Biochemist: What surface does the binder cover on this target, a GFA family protein from Pseudomonadota?

The target sequence: MPHTHHGACQCGTVRFEISGAFDCFFLCHCARCRKDTGSAHAANLFSTTATITWASGQDNITTYKVPNTRHEKSFCRTCGSAVPGLQMDGALLVVPAGSLDSAIDIRPNAHICCADRAGWDSNLQDVPSMDGLPG

The starting design, an 84-residue minibinder: NMDRPVTEAEAKELYRKALELIELTKKRIEKAKDGKKKAKLIRDWKELKFLYIVFSLHRILNENGSYRTLLEIVQEMQRIVRSQ

Modelled complex:
Amino acid sequence: MPHTHHGACQCGTVRFEISGAFDCFFLCHCARCRKDTGSAHAANLFSTTATITWASGQDNITTYKVPNTRHEKSFCRTCGSAVPGLQMDGALLVVPAGSLDSAIDIRPNAHICCADRAGWDSNLQDVPSMDGLPG
Amino acid sequence: NMDRPVTEAEAKELYRKALELIELTKKRIEKAKDGKKKAKLIRDWKELKFLYIVFSLHRILNENGSYRTLLEIVQEMQRIVRSQ
Repeated sequence: MPHTHHGACQCGTVRFEISGAFDCFFLCHCARCRKDTGSAHAANLFSTTATITWASGQDNITTYKVPNTRHEKSFCRTCGSAVPGLQMDGALLVVPAGSLDSAIDIRPNAHICCADRAGWDSNLQDVPSMDGLPG
Repeated sequence: NMDRPVTEAEAKELYRKALELIELTKKRIEKAKDGKKKAKLIRDWKELKFLYIVFSLHRILNENGSYRTLLEIVQEMQRIVRSQ
């Protein structure tokens, strides 16, 4: 079977299918990725050969480009969920890992841009884990 | 001076060269008849795609990235292809 992955935004307006393999998976801690996600890092899968098919809602996608940079984020304008985008003039498919409903068959290759890591992101393994909500 | 910021024209030419190396390796995979040679070409092809993504991340995340950094990535890709 060819590699096929499905994903959607939270509200369900934007739905997509990815055909092909992911070439790598990075966790990026740069300041722009932290702003994009409101979190410690972005988690993105990358492919030069996989293709994306928009099952619905492509026209509901907004892409924001950070001024004077090549950094873009694509998201559903209704619910704000991050969705895939094409960068490098269409040569690079960038997929937010959390936008996928399908299992991801690779592990992150690395944390990158760790010089910009948020202070609270250090030593997270020491923070207690709970299987459910506190309380 | 190769430690200077890359120009848009230089980056575009370098990424064009990188894509050509990936395509050339893909074509060699399609023509390969020997299983061990084909397996090595497939490993090279995957490594070339990884390096292209590293190149792309430097372009996306480091707007003032040095010409040397990008050139060295493409030179490594060229070395891989020459070893085929």

Structural biologist: It covers a largely hydrophobic patch of strands and loops, including the target's C24, F26, F46, M88 and L92, bordered by the charged D23, R32, R70 and D89. The binder's second helix makes most of the contacts. The structures and the effect of every mutation are computed predictions, not measurements.

Biochemist: The binder's loop residue E63 rests against the target's T69 and hydrogen-bonds to the backbone of R70. How would E63M change engagement with the target?

Structural biologist: Predicted engagement is about unchanged, so the starting design remains the parent. Methionine touches the target's N68 and T69, and binder Y15 picks up target A91. The added packing may offset the lost hydrogen bond.

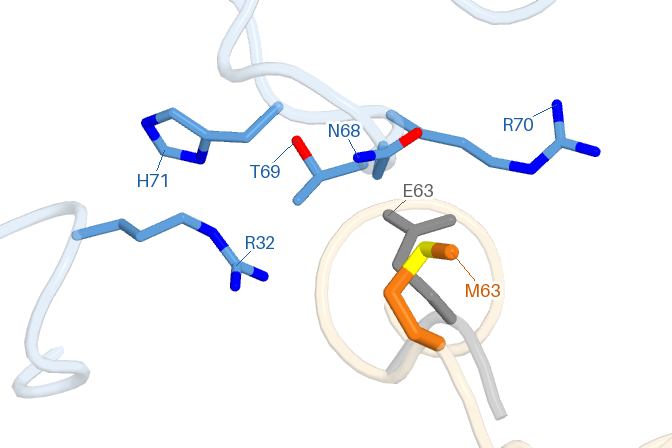
E63M, with the old side chain gray, the new one orange, and target residues including N68, T69 and R70 blue. Dashes in these pictures mark polar contacts in a single prediction; some don't hold up in repeat predictions, and the text doesn't count them.

Biochemist: In the binder's second helix, I53 contacts the target's D23, C24, F46, T48 and L92. Weaker or stronger with I53V?

Structural biologist: Stronger, by prediction, and this variant becomes the parent. Valine keeps only the target's C24 and F46. It is still branched and hydrophobic but one carbon smaller, which may let the helix sit more comfortably against the strands.

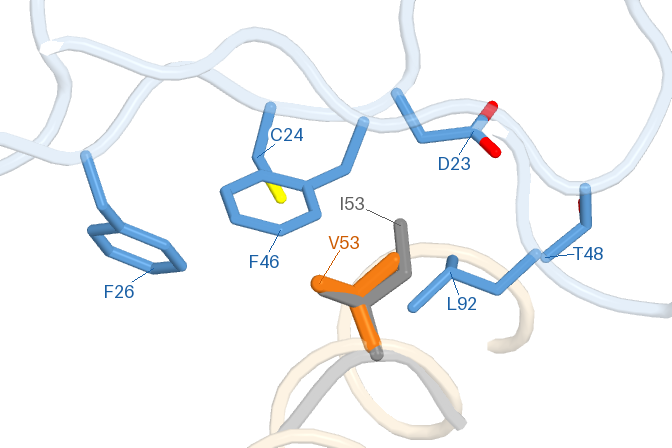
I53V among the target's D23, C24, F46, T48 and L92.

Biochemist: On the same helix, R59 lies against the target's M88 and R70, close to the latter's positive charge. Is the R59Y variant predicted to bind more strongly?

Structural biologist: Yes, it appears to, and R59Y is carried forward. Tyrosine retains both contacts and hydrogen-bonds to target R70 through side chain and backbone. Binder I60 also reaches R70, while binder E8 loses its salt bridge to it. Replacing a repelling charge with a ring that arginine can lie against probably helps.

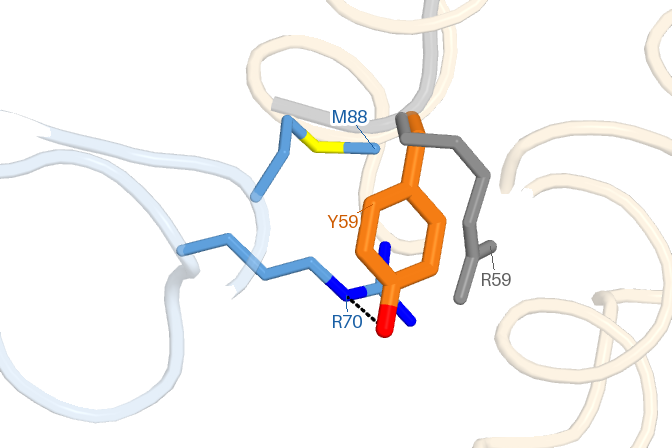
R59Y beside the target's R70 and M88.

Biochemist: Y15, in the binder's first helix, touches the target's M88 and hydrogen-bonds to D89. Does Y15F weaken binding?

Structural biologist: No, predicted binding looks unaffected, and the parent stays. Phenylalanine keeps target M88 but has no hydroxyl for D89, while binder K49 gains a hydrogen bond to target T49. The bond to D89 seems dispensable.

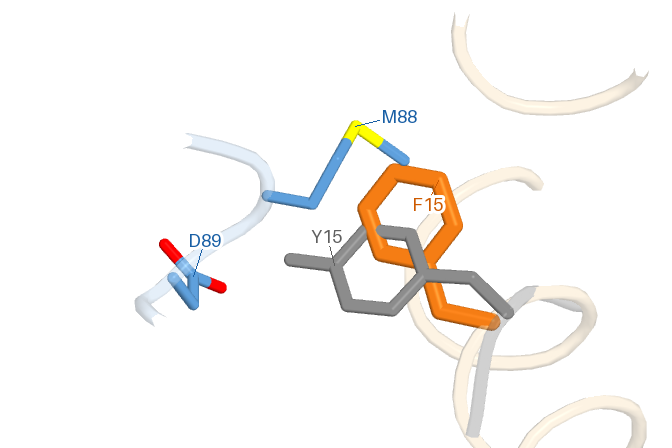
Y15F beside the target's M88 and D89.

Biochemist: K49, in the binder's second helix, lies along the target's D23 and forms a salt bridge with it. Verdict on K49T?

Structural biologist: Detrimental in the prediction, so lysine stays. Threonine touches and hydrogen-bonds to target D23, and binder W45 meets target T49. A neutral hydroxyl is probably a poor substitute for a positive charge beside this aspartate.

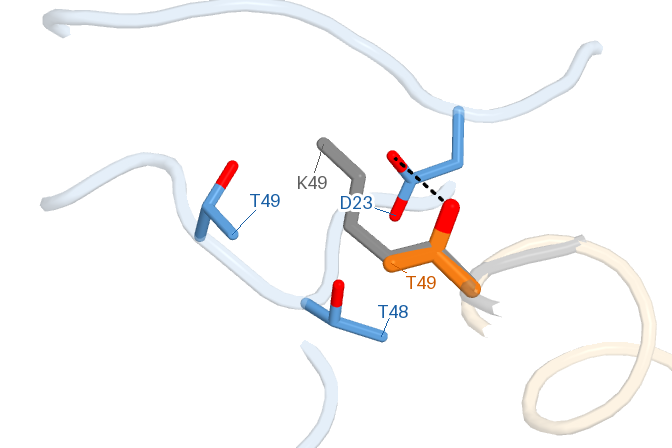
K49T near the target's D23, T48 and T49.

Biochemist: K49S puts serine in place of that same lysine paired with target D23. Tighter, looser or the same binding?

Structural biologist: Looser, as modelled, and it is not kept. Serine touches target D23 and hydrogen-bonds to T48. Binder W45 again contacts target T49, and binder E8 regains its salt bridge with target R70, but these apparently cannot make up for the lost charge pair.

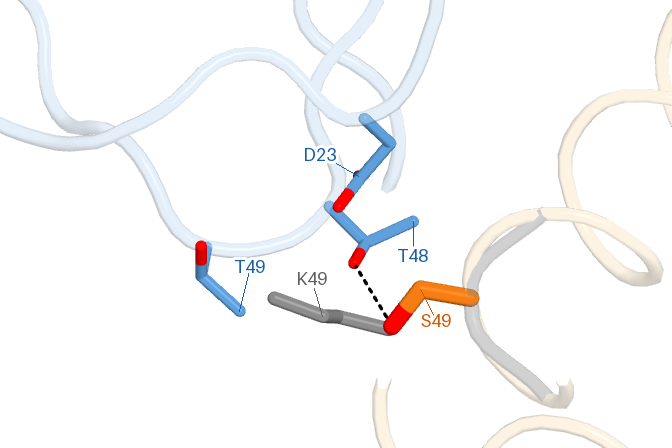
K49S near the target's D23, T48 and T49.

Biochemist: The parent still has Y15 against the target's M88 and bonded to D89. How would Y15A change engagement?

Structural biologist: It strengthens predicted engagement, so Y15A joins I53V+R59Y in the parent. Alanine only grazes target M88, and no new contact explains the gain. Since removing just the hydroxyl is neutral, the ring's bulk may be a burden here.

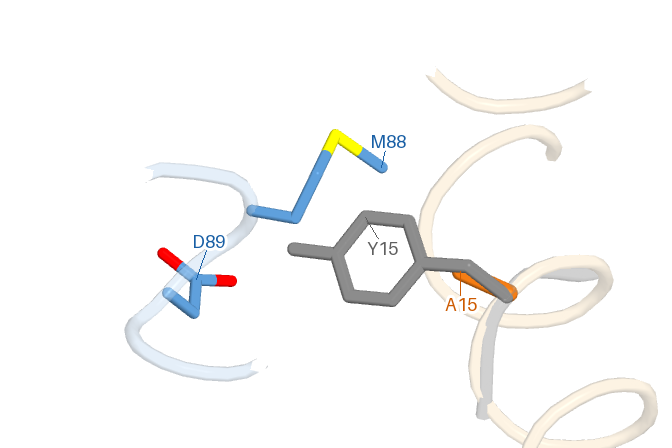
Y15A beside the target's M88 and D89.

Biochemist: Binder Y59 hydrogen-bonds to the target's R70 and leans on both R70 and M88. Weaker or stronger with Y59G?

Structural biologist: Much weaker, by prediction, so tyrosine stays. Glycine holds only a backbone hydrogen bond to target R70. The binder's L19 and Y52 lose target A91, and its F55 loses target M88, although new contacts form with the target's L92, R70 and R32. Losing the ring probably unsettles nearby packing, and glycine may also destabilize the helix.

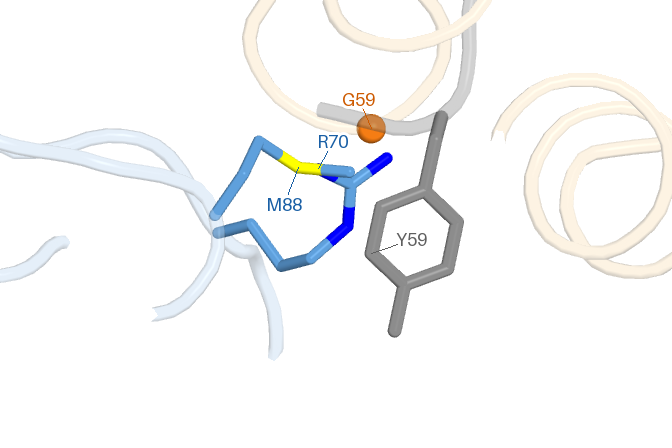
Y59G beside the target's R70 and M88.

Biochemist: E8, in the first helix, has no consistent target contact in this parent. Is the E8W variant predicted to bind more strongly?

Structural biologist: No, it is predicted to bind far more weakly and is dropped. Tryptophan lies against target R70, and binder Y59 loses a hydrogen bond to that arginine. The binder's L19 and F55 also lose target A91 and M88, though its Y52 gains target L92. The large ring may compete with Y59 for the arginine.

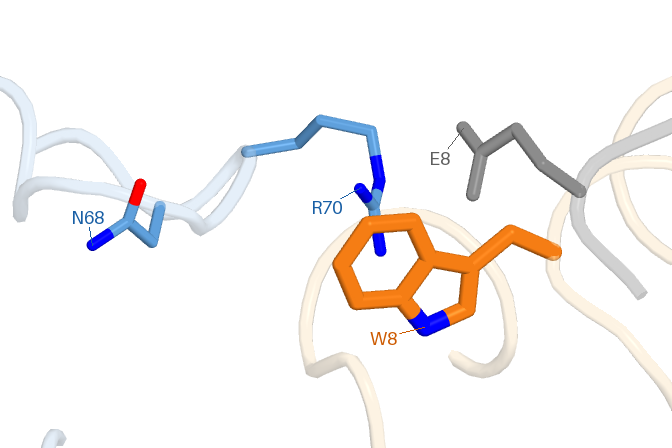
E8W near the target's N68 and R70, with the old binder superimposed on the new pose.

Biochemist: Back at binder K49 and its salt bridge to target D23, does K49H weaken binding?

Structural biologist: Yes, in the prediction it does, so the parent is unchanged. Histidine touches target D23 and hydrogen-bonds to T48, with binder W45 on target T49. Being shorter and mostly uncharged at neutral pH, it probably cannot reproduce lysine's attraction to aspartate.

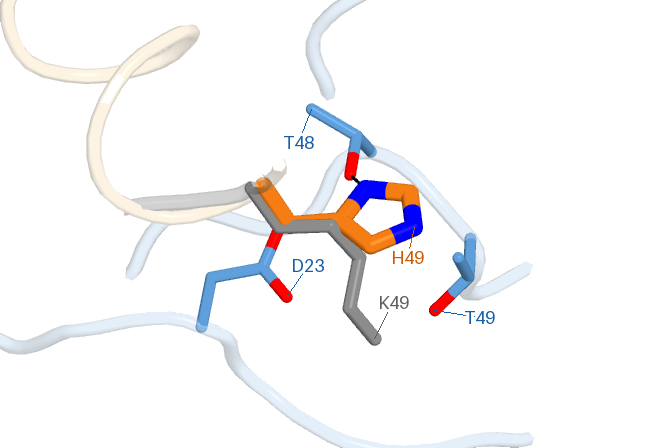
K49H near the target's D23, T48 and T49.

Biochemist: Binder V53 sits against the target's C24 and F46. Verdict on V53L?

Structural biologist: Strongly detrimental, as computed, and valine stays. Leucine keeps those contacts and adds the target's F26 and L92. Touching more residues need not mean fitting better, and the longer side chain may prop the helix away from the strands.

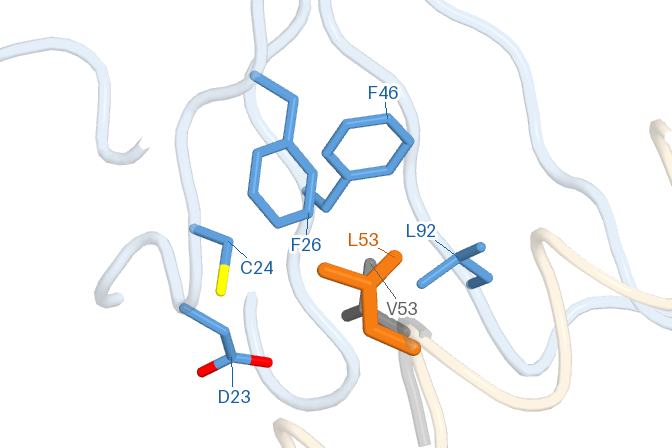
V53L among the target's C24, F26, F46 and L92.

Biochemist: Y59F removes the hydroxyl from the binder tyrosine that bonds to target R70 and contacts M88. Tighter, looser or the same?

Structural biologist: About the same predicted binding, so the parent keeps tyrosine. Phenylalanine loses the side-chain hydrogen bond but preserves the backbone one, along with packing against the target's R70 and M88. Set beside the glycine result, this suggests that the ring matters more than the hydroxyl.

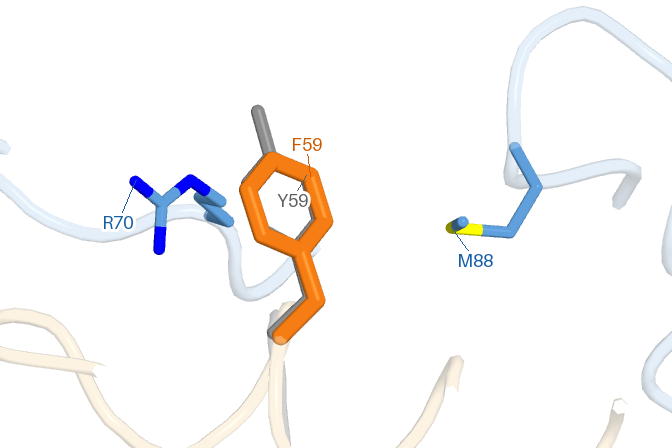
Y59F beside the target's R70 and M88.

Biochemist: How would V53M change engagement, with a flexible side chain replacing the binder valine on the target's C24 and F46?

Structural biologist: It greatly weakens predicted engagement and is not kept. Methionine extends to the target's T48 and L92 as well. Its flexibility apparently does not compensate for its extra volume.

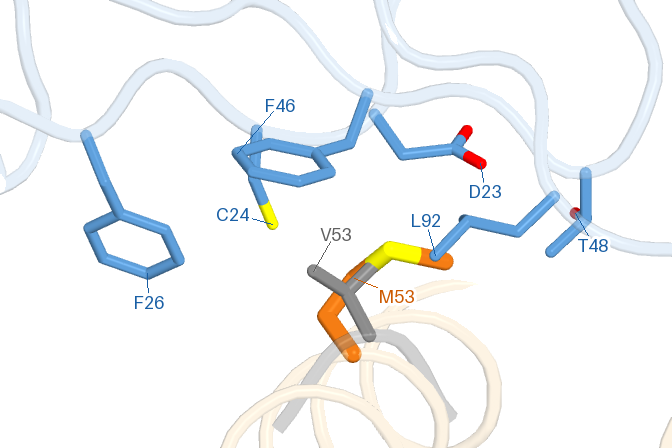
V53M among the target's C24, F46, T48 and L92.

Biochemist: K49G removes the whole binder side chain that pairs with target D23. Weaker or stronger?

Structural biologist: Weaker, by prediction, and lysine remains. Glycine hardly reaches the target's D23 and T48, while binder W45 once more meets target T49. Threonine, serine, histidine and glycine all give up the salt bridge, making its loss the likely common cause.

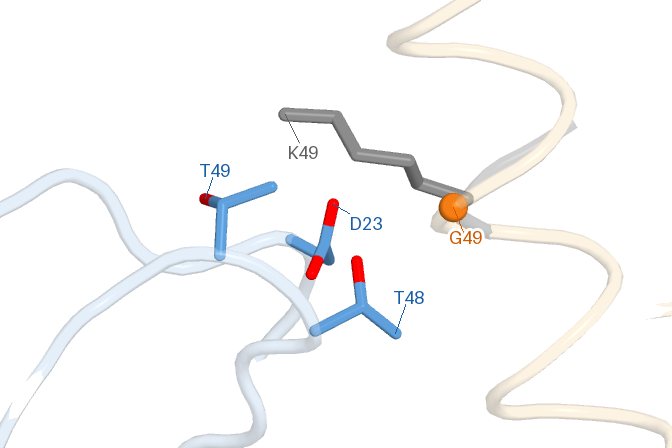
K49G near the target's D23, T48 and T49.

Biochemist: L57, in the binder's second helix, rests on the target's F26 and F46. Is the L57Q variant predicted to bind more strongly?

Structural biologist: No, it appears comparable, so leucine stays. Glutamine contacts both rings and hydrogen-bonds to target Q87. The binder's F50 and Y52 gain the target's N109 and M88, respectively. These additions may balance the cost of placing an amide on a hydrophobic surface.

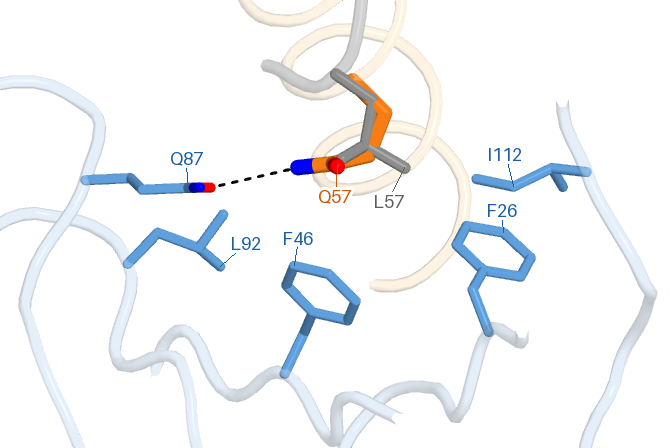
L57Q among the target's F26, F46 and Q87.

Biochemist: Farther along that helix, L61 only brushes the target's C28, C30, R32, H71 and C113. Does L61V weaken binding?

Structural biologist: No, modelled binding looks unaffected, and the parent stands. Valine makes just a glancing contact with target R32. Neither side chain is closely engaged, so there is probably little to lose by shortening it.

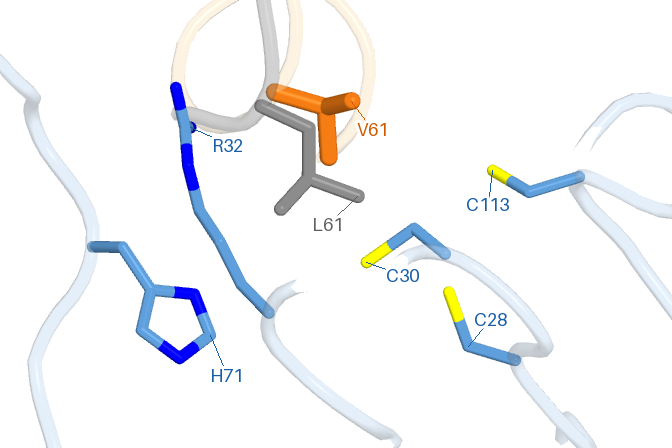
L61V near the target's C28, C30, R32, H71 and C113.

Biochemist: V53Y puts an aromatic ring where the binder's valine meets the target's C24 and F46. Verdict?

Structural biologist: Strongly detrimental in the prediction, so valine is retained. Tyrosine adds packing with the target's D23, T48 and L92, and hydrogen-bonds to D23 and the T48 backbone. But binder L57 loses target F46, and binder I60 loses target R70, as though the ring wedges that stretch of helix away.

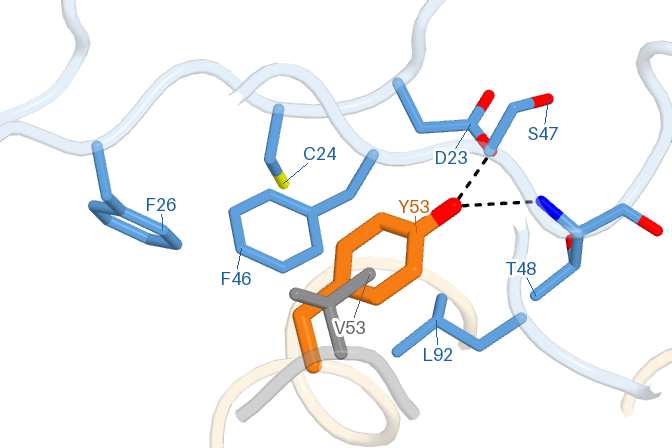
V53Y among the target's D23, C24, F46, T48 and L92.

Biochemist: The neighboring binder residue, Y52, contacts the target's T48 and A91. Tighter, looser or the same with Y52F?

Structural biologist: About the same, as predicted, and tyrosine stays. Phenylalanine holds both contacts and adds target M88, suggesting that the ring does the work here without needing a hydroxyl.

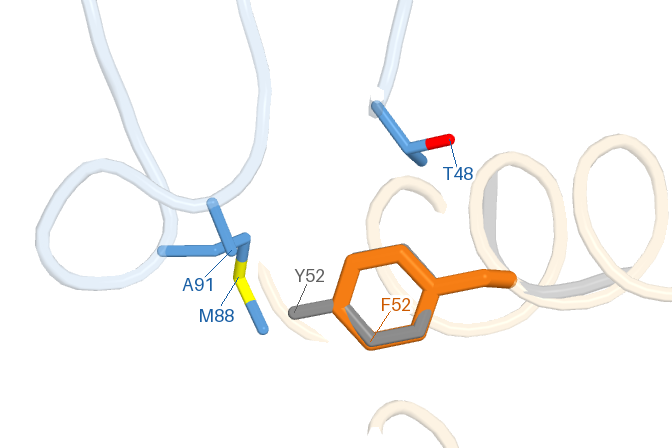
Y52F beside the target's T48, M88 and A91.

Biochemist: Which design comes out best overall?

Structural biologist: The one carrying Y15A+I53V+R59Y. It is predicted to bind far better than the starting design, and its interface is modelled with confidence.

Its sequence: NMDRPVTEAEAKELARKALELIELTKKRIEKAKDGKKKAKLIRDWKELKFLYVVFSLHYILNENGSYRTLLEIVQEMQRIVRSQ

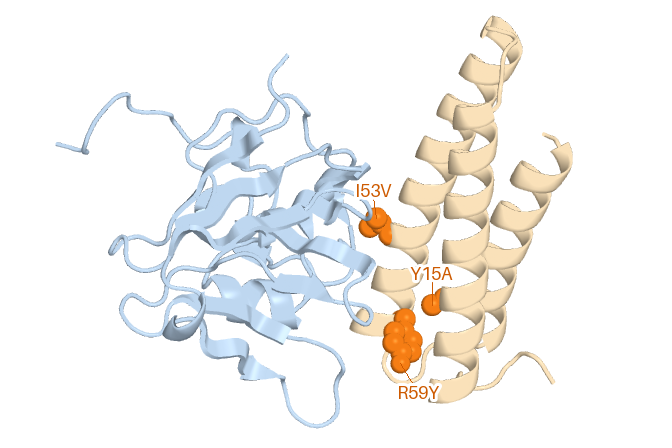
The final complex, with the target pale blue, the binder pale orange, and the side chains that differ from the start as orange spheres.

Biochemist: What does this target want from a binder?

Structural biologist: The predictions favor a helix with a closely fitted hydrophobic face. The binder's F50, V53 and L57 cover the target's C24, F26 and F46. Its F55, S56, Y59 and I60 gather around target M88, and its L19 and Y52 meet target A91.

On the binder, they favor lysine at 49 to pair with target D23, a small branched valine at 53, and an aromatic ring at 59, either tyrosine or phenylalanine, against target R70 and M88. Alanine is preferred to a ring at 15. Positions 52, 57, 61 and 63 each tolerate the one substitution tried.

They disfavor larger side chains at 53, losing the charge at 49, arginine or glycine at 59, and tryptophan at 8. On this surface, matching size and charge appears to count for more than adding contacts.